# Side-chain changes in a minibinder against a DUF4913 protein

The target is a DUF4913 domain-containing protein from Micromonosporaceae.

Target sequence: MTSTDPDDLYDLDDVPASGPSRWAWRHADPGTAAALWLDLIDWVNWIVPRYELTGEAATIPPCWYRHPVAVEELTALMSAWQAAYHGKPQAPRDDLITWHDRWFWPSIDRLQTRAGWRSCIDGNSHQERKLRRWTPDPHMTSFVAQGPGPPHDPTV

Starting minibinder sequence: GDDDSSAGAQMILAMLEILKAALIAMKDQGDENSAAIKRVIRKILEYLQRFSDSDFEELGVDKDEVFDFLQEMLGAQNIREMEEAFERFRRSQ

Co-folded model of the target and the binder:
């Protein structure tokens, strides 16, 4: 007995039309998060050797999954990759070069400085970063309760 | 060689551990969304087709038993039945 149409594996009809994106980590339920991890791990395991992201020009270290910025950026890249490659007609398209030029390489370059993995690459093992603690400002509520002001004018 | 087999075995183990962690989290949160976890199981079944018999042998598990176990979970009616199937599979290994 067949329980699932193979062509519909990733386009399941039980995804709510108005709910959070299935690609979003924020508020992901356990099933959504598990599915994202499975796809992301598989995709990164492919993309790293495919684009030789193991050298001085660009590296994604093996500990990439411990770096939240990388997880968010790589998930977004994987989503955009699927939009460019999956289910497209056989006719020539420019989506593929657009993905490389507009999304992929700029994101890879950004990760080299924003993922916080420079010391991990240099040390050949994951190094926890010491980040300044960020907590919400308790004065924020009073500010927003005064009502929305005009946007801050950067020329004043 | 061994690095390739080791990587494949590691991925199989990661997929099963991700599934287990998802079931535990759903139980702890009272989440009864069987459809979401069944999507995960279907993804694992598709990914498992990419691995060799030697990848499964390295983990000490039989490929057919893993496949049968995941199919049993797909047929389950609720999260509790899925957990029971997972526990039976884990003990048989």

All structures and binding outcomes here are computational estimates, and none has been measured.

## Candidate 1: Q71R

Problem: Our first baseline is the starting design. Its Q71, in helix 4, makes no lasting contact with the target. In which direction does Q71R push predicted binding?

Solution: Nowhere; it stays about the same, and we keep the baseline. Elsewhere, binder K43 gains a hydrogen bond to the backbone of target L9, and binder Y47 settles against that leucine. R71 itself stays out of the interface, which probably explains why its charge matters so little.

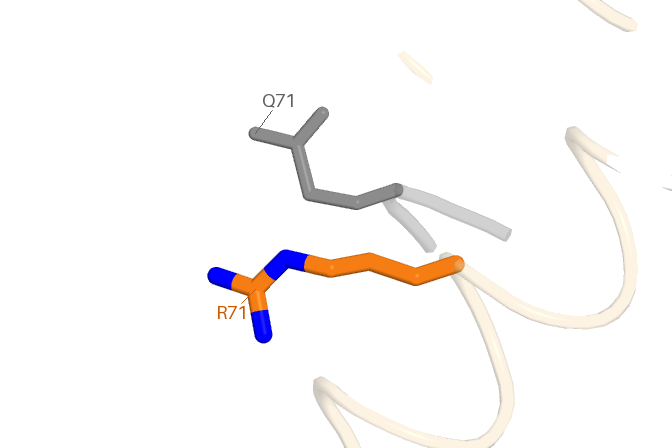
Q71R, with the old side chain in gray and the new in orange; target residues, otherwise blue, are too distant to be drawn. The close-ups each come from a single predicted structure, whose polar contacts are dashed; the description keeps to bonds found in a majority of the models.

## Candidate 2: A22E

Problem: Binder A22, in helix 1, grazes target P30 and A34. Is A22E expected to increase affinity?

Solution: No, a decrease is expected, so alanine stays. The glutamate rests against target P30 and hydrogen-bonds to the backbone of target G31, but binder M26 and Q29 lose their hold on P30. The longer, charged side chain seems to cost more in neighboring packing than its bond returns.

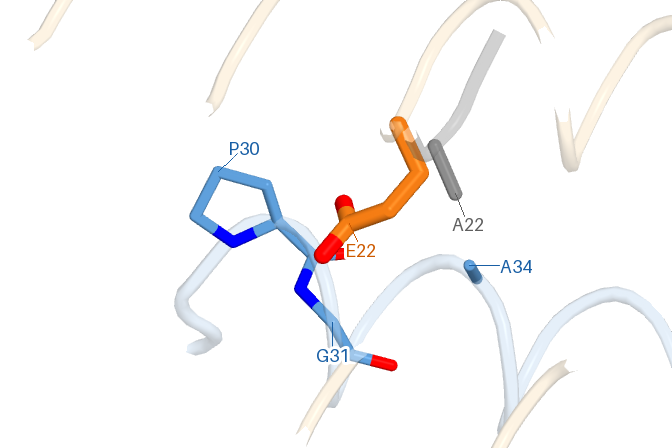
A22E beside target P30, G31 and A34.

## Candidate 3: V40M

Problem: Binder V40, in helix 2, sits against target G31, A34 and A35. Would V40M be preferred over the baseline for engaging the target?

Solution: No, the baseline is predicted to bind far better. The candidate cannot be placed reliably on the target, leaving no contacts to interpret. Methionine may be too long for a spot where the helices approach closely.

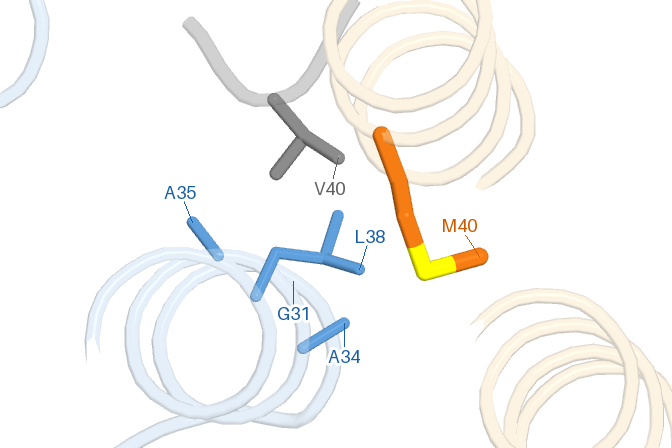
V40M with target G31, A34, A35 and L38.

## Candidate 4: A25I

Problem: Binder A25, in helix 1, leans on target P30. Does A25I undermine what the baseline already does well?

Solution: Yes, predicted binding weakens, and we drop the change. Isoleucine still meets target P30, but binder Q29 no longer does. The branched side chain plausibly crowds the residues gathered around the proline ring.

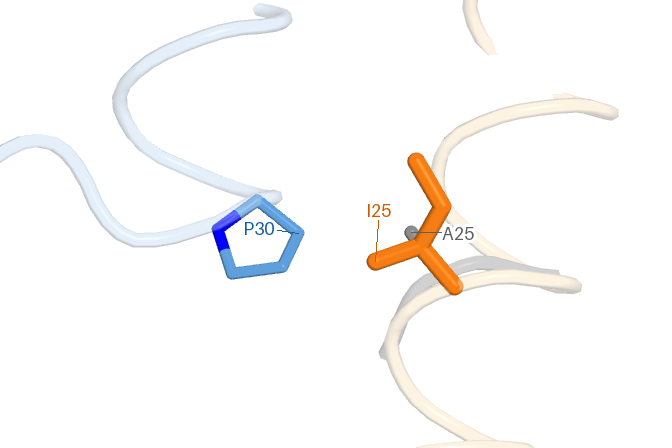
A25I next to target P30.

## Candidate 5: A36S

Problem: Binder A36, in helix 2, only brushes target G31. Where does A36S stand relative to the baseline in predicted binding?

Solution: Ahead, and it becomes the baseline. Serine fits against target G31 and hydrogen-bonds to target D29, while binder R39 gains a hydrogen bond to target T32. The likely benefit is a hydroxyl that reaches the aspartate with very little added bulk.

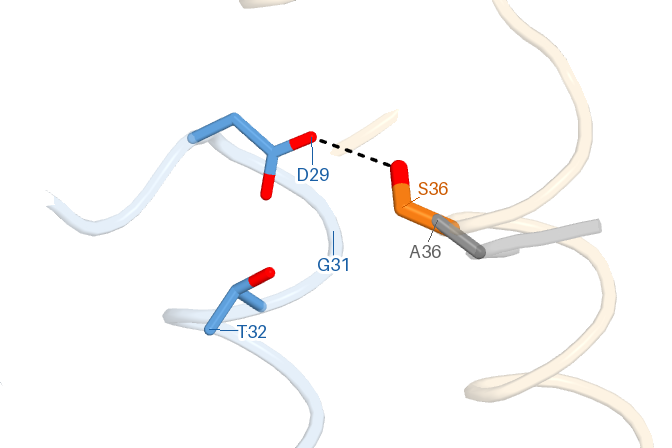
A36S with target D29, G31 and T32.

## Candidate 6: V40A

Problem: With S36 in place, we return to binder V40, which lies against target G31, A34 and A35. In which direction does V40A push predicted binding?

Solution: Upward, so V40A joins A36S in the baseline. Alanine keeps the packing with target A34 and A35 and gives up that with G31. The contacts alone do not explain the gain, but a lone methyl group may let the helices sit together more comfortably.

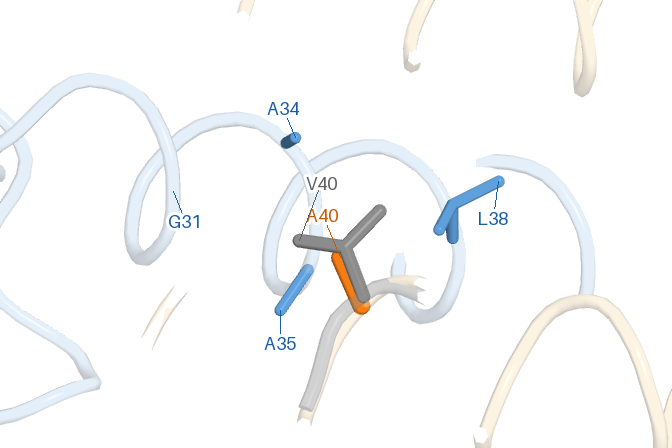
V40A, with the old binder laid onto the new pose, near target G31, A34, A35 and L38.

## Candidate 7: K43N

Problem: Binder K43, in helix 2, touches target A35 and D39 and forms a salt bridge with the latter, though it also lies near the positive target R22. Is K43N expected to increase affinity?

Solution: No, a decrease is expected, and lysine stays. Asparagine contacts target L38 and hydrogen-bonds to target D39 and the A35 backbone. Binder S36 and R39 also pick up contacts with target T32 and A35, respectively. These additions apparently cannot replace the attraction between opposite charges.

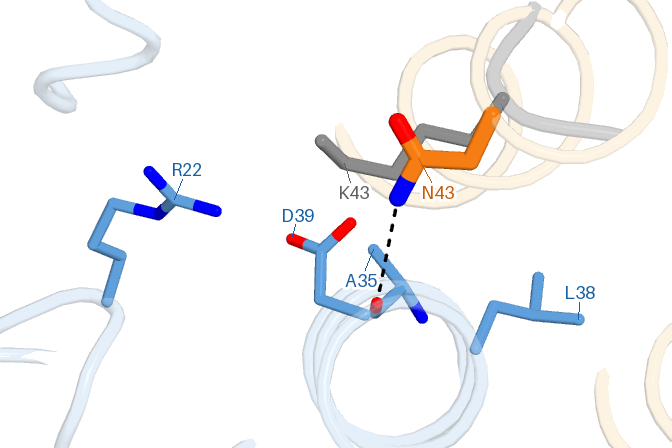
K43N among target R22, A35, L38 and D39.

## Candidate 8: A22F

Problem: In the current baseline, binder A22 rests on target P30. Would A22F be preferred for engaging the target?

Solution: No, the baseline binds far better in the prediction. Phenylalanine contacts target P30 and A34, and binder R39 gains a salt bridge with target D29, whose like-charge pairing with binder D31 disappears. Yet binder A25 loses target P30, and binder S36 loses target G31. The ring probably wedges this end of the interface out of position.

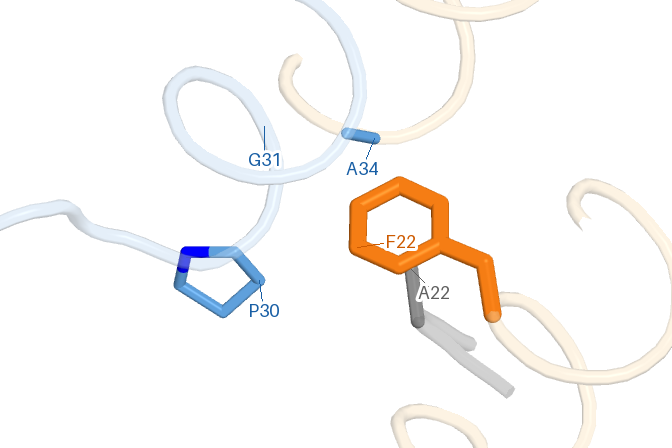
A22F alongside target P30, G31 and A34.

## Candidate 9: R39H

Problem: Binder R39, in helix 2, lies along target D14 and V15 and hydrogen-bonds to the D14 backbone. Does R39H undermine the baseline's predicted binding?

Solution: No, it keeps pace, and the baseline stands. Histidine gives up those loop contacts and only skims target A35. This suggests that the arginine's reach to the loop contributes little overall.

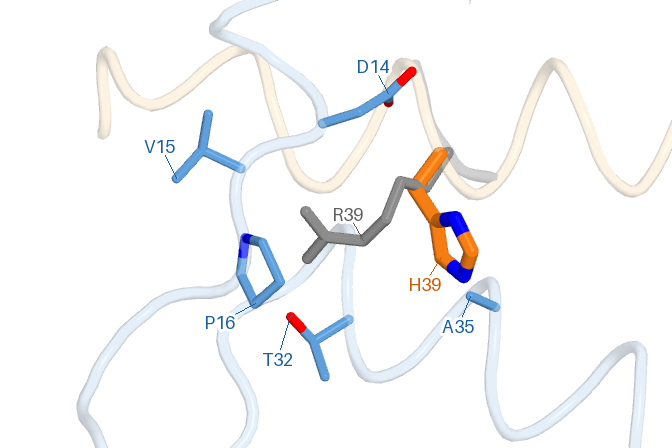
R39H with target D14, V15, P16, T32 and A35.

## Candidate 10: A22G

Problem: Consider binder A22 again, with its methyl group against target P30. Where does A22G stand relative to the baseline?

Solution: Behind it in predicted binding, so we keep alanine. Glycine hardly reaches target P30, although binder I18 gains contact with target W37. Removing the methyl likely costs both packing and helix stability. Since glutamate and phenylalanine also lose, this site appears sized for alanine.

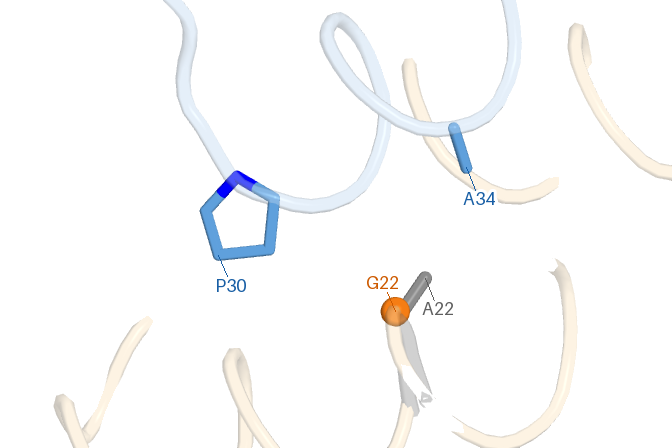
A22G near target P30 and A34.

## Candidate 11: A40T

Problem: Binder A40 nestles against target A34 and A35. In which direction does A40T push predicted binding?

Solution: Neither way to speak of, and alanine remains. Threonine preserves that packing and hydrogen-bonds to the backbone of target G31. Binder K43 gains contact with target L12, while binder Y47 loses target L38. Threonine is about as large as valine, so its hydrogen bond may offset the cost of its bulk.

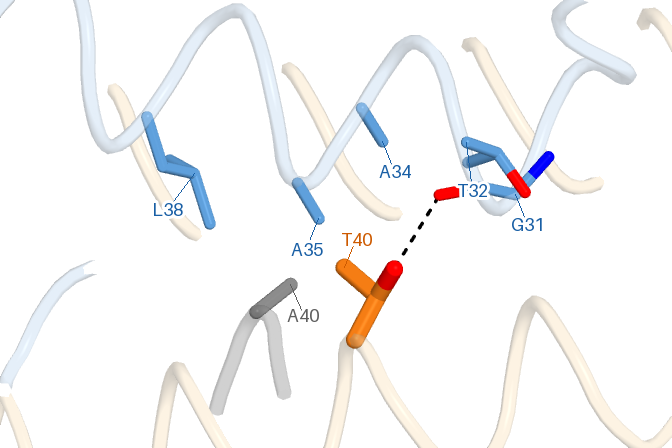
A40T with target G31, T32, A34, A35 and L38.

## Candidate 12: A40G

Problem: The side chain that binder A40 presents to target A34 and A35 is a single methyl group. Is A40G expected to increase affinity?

Solution: No, a large decrease is expected, and we discard it. Glycine makes only faint contact with target G31 and A35, and binder Y47 loses target L38. Shrinking this position evidently has a limit: glycine probably leaves a gap and makes helix 2 more flexible.

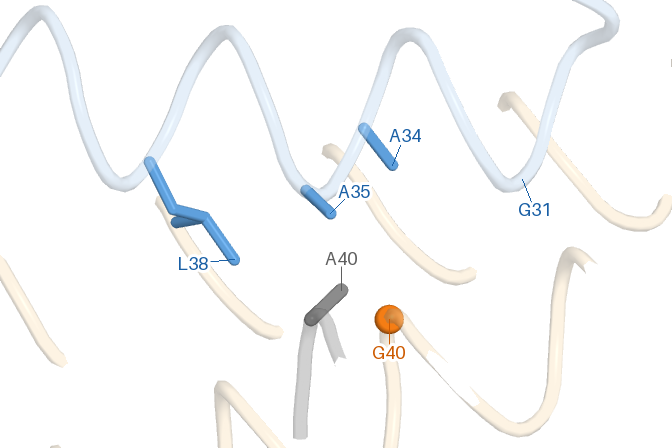
A40G opposite target G31, A34, A35 and L38.

## Candidate 13: K43Q

Problem: Binder K43 still lies against target A35, close to target R22, and pairs its charge with target D39. Would K43Q be preferred over the baseline?

Solution: No, the baseline is predicted to bind far better. Glutamine touches target A35 and hydrogen-bonds to its backbone and to target D39, while binder S36 gains contact with target T32. Both neutral amides lose, which points to the positive charge as the important feature. The contacts do not explain why glutamine suffers more.

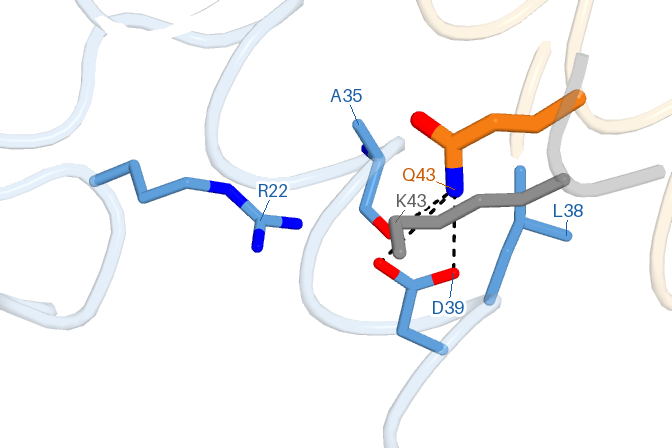
K43Q with target R22, A35, L38 and D39.

## Candidate 14: A40F

Problem: The baseline still sets binder A40 against target A34 and A35. Does A40F undermine what it does well there?

Solution: Yes, modelled binding falls, and alanine stays. Phenylalanine touches target A34, A35 and L38, while binder I44 loses L38. Binder M11 gains target L38 and D42, and binder R50 gains target L9. Such scattered shifts suggest that the binder must move to accommodate the ring, ending in a poorer fit.

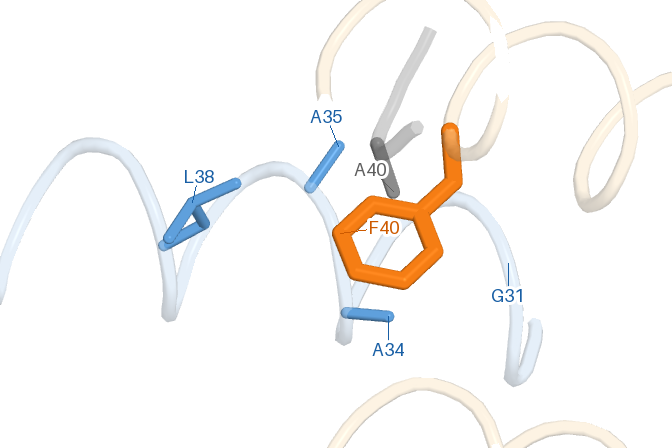
A40F beside target G31, A34, A35 and L38.

## Candidate 15: E46R

Problem: Binder E46, in helix 2, touches target L9. Where does E46R stand relative to the baseline in predicted binding?

Solution: About level, so it is not carried forward. Arginine trades the leucine contact for a salt bridge with target D8. A charge pair on a presumably mobile, water-exposed loop may be worth no more than the packing it replaces.

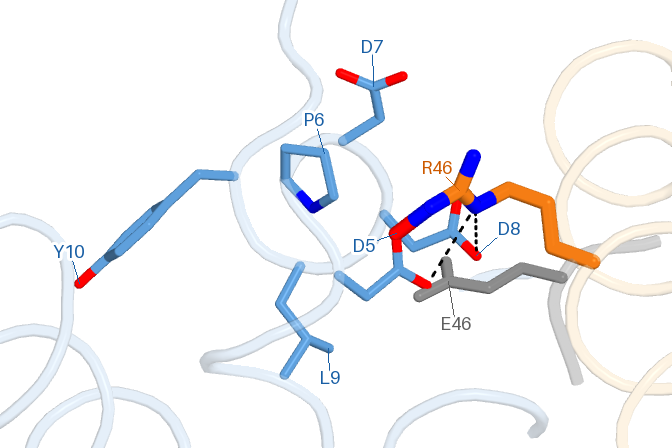
E46R along the target stretch from D5 to Y10.

## Candidate 16: R42Y

Problem: Binder R42, in helix 2, forms a salt bridge with target D14. In which direction does R42Y push predicted binding?

Solution: Downward, and we keep arginine. Tyrosine finds no stable partner on the target, and binder R39 also stops packing against target D14. A neutral ring cannot replace the charge pair, which may help hold this part of the loop against the binder.

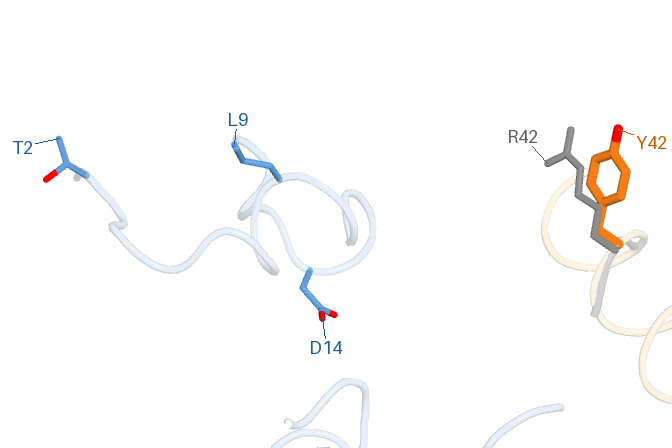
R42Y with target T2, L9 and D14.

## Candidate 17: A14L

Problem: Binder A14, in helix 1, has no consistent contact with the target. Is A14L expected to increase affinity?

Solution: Yes, an increase is expected, and the change enters the baseline. Leucine reaches target I41, which binder M11 also touches. The longer side chain probably fills unused space, burying more hydrophobic surface without displacing its neighbors.

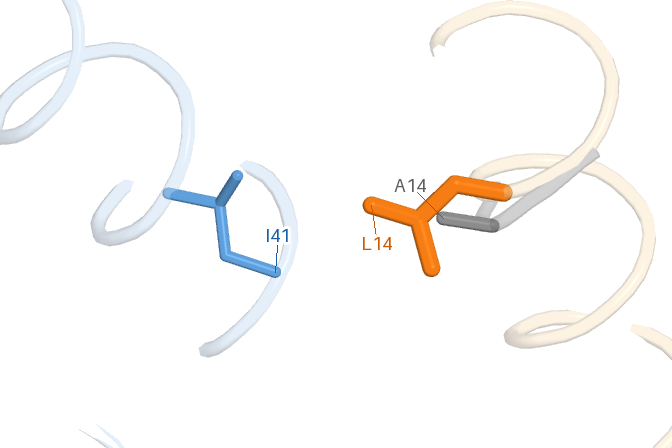
A14L next to target I41.

## Candidate 18: I18V

Problem: Binder I18, in helix 1, fits against target A34 and L38. Would I18V be preferred over the baseline for engaging the target?

Solution: No, the baseline is predicted to bind better, so isoleucine stays. Valine touches the same target residues, so the contacts do not explain the loss. Being one carbon smaller, it may fill the space less snugly.

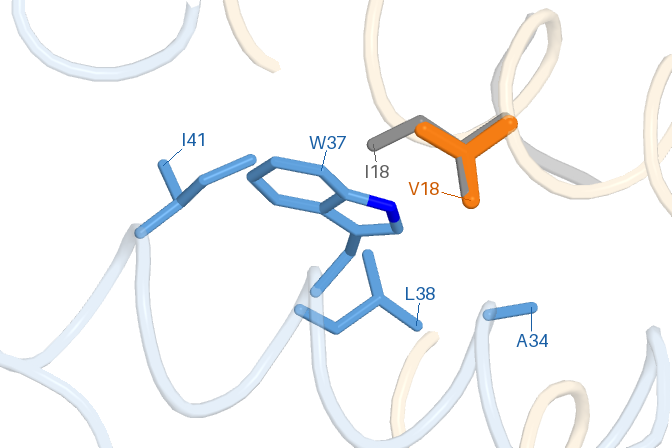
I18V with target A34, W37, L38 and I41.

## What this target wants from a binder

The best design carries A14L, A36S and V40A, and is predicted to bind far better than the start, with a confidently modelled interface.

Final sequence: GDDDSSAGAQMILLMLEILKAALIAMKDQGDENSASIKRAIRKILEYLQRFSDSDFEELGVDKDEVFDFLQEMLGAQNIREMEEAFERFRRSQ

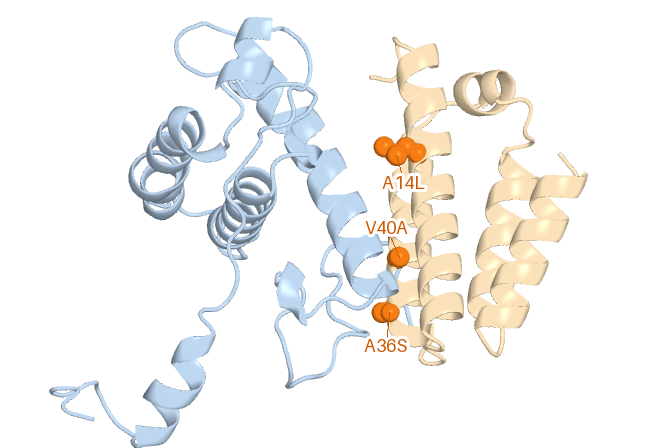
The whole final complex, with the target in pale blue, the binder in pale orange and the side chains changed by A14L, A36S and V40A as orange spheres.

The predictions favor hydrophobic coverage of the target helix from A34 to I41, supplied by binder M11, L14, M15, I18, I44 and Y47. Reach appears to matter here: leucine is preferred to alanine at binder position 14, and isoleucine to valine at 18.

Around target D29 to A35, they favor small side chains: alanine at binder positions 22, 25 and 40, and serine at 36 to hydrogen-bond with target D29. Threonine is tolerated at 40.

They also favor positive charges on helix 2 facing target aspartates, especially binder K43 with target D39 and binder R42 with target D14. Binder R50 pairs with target D42 as well, though no candidate tests it. The changes tried at binder positions 39, 46 and 71 make little predicted difference.

The predictions argue against bulky residues at binder positions 22, 25 and 40, glycine at 22 or 40, and loss of the positive charge at 42 or 43, even when the replacement brings new contacts of its own.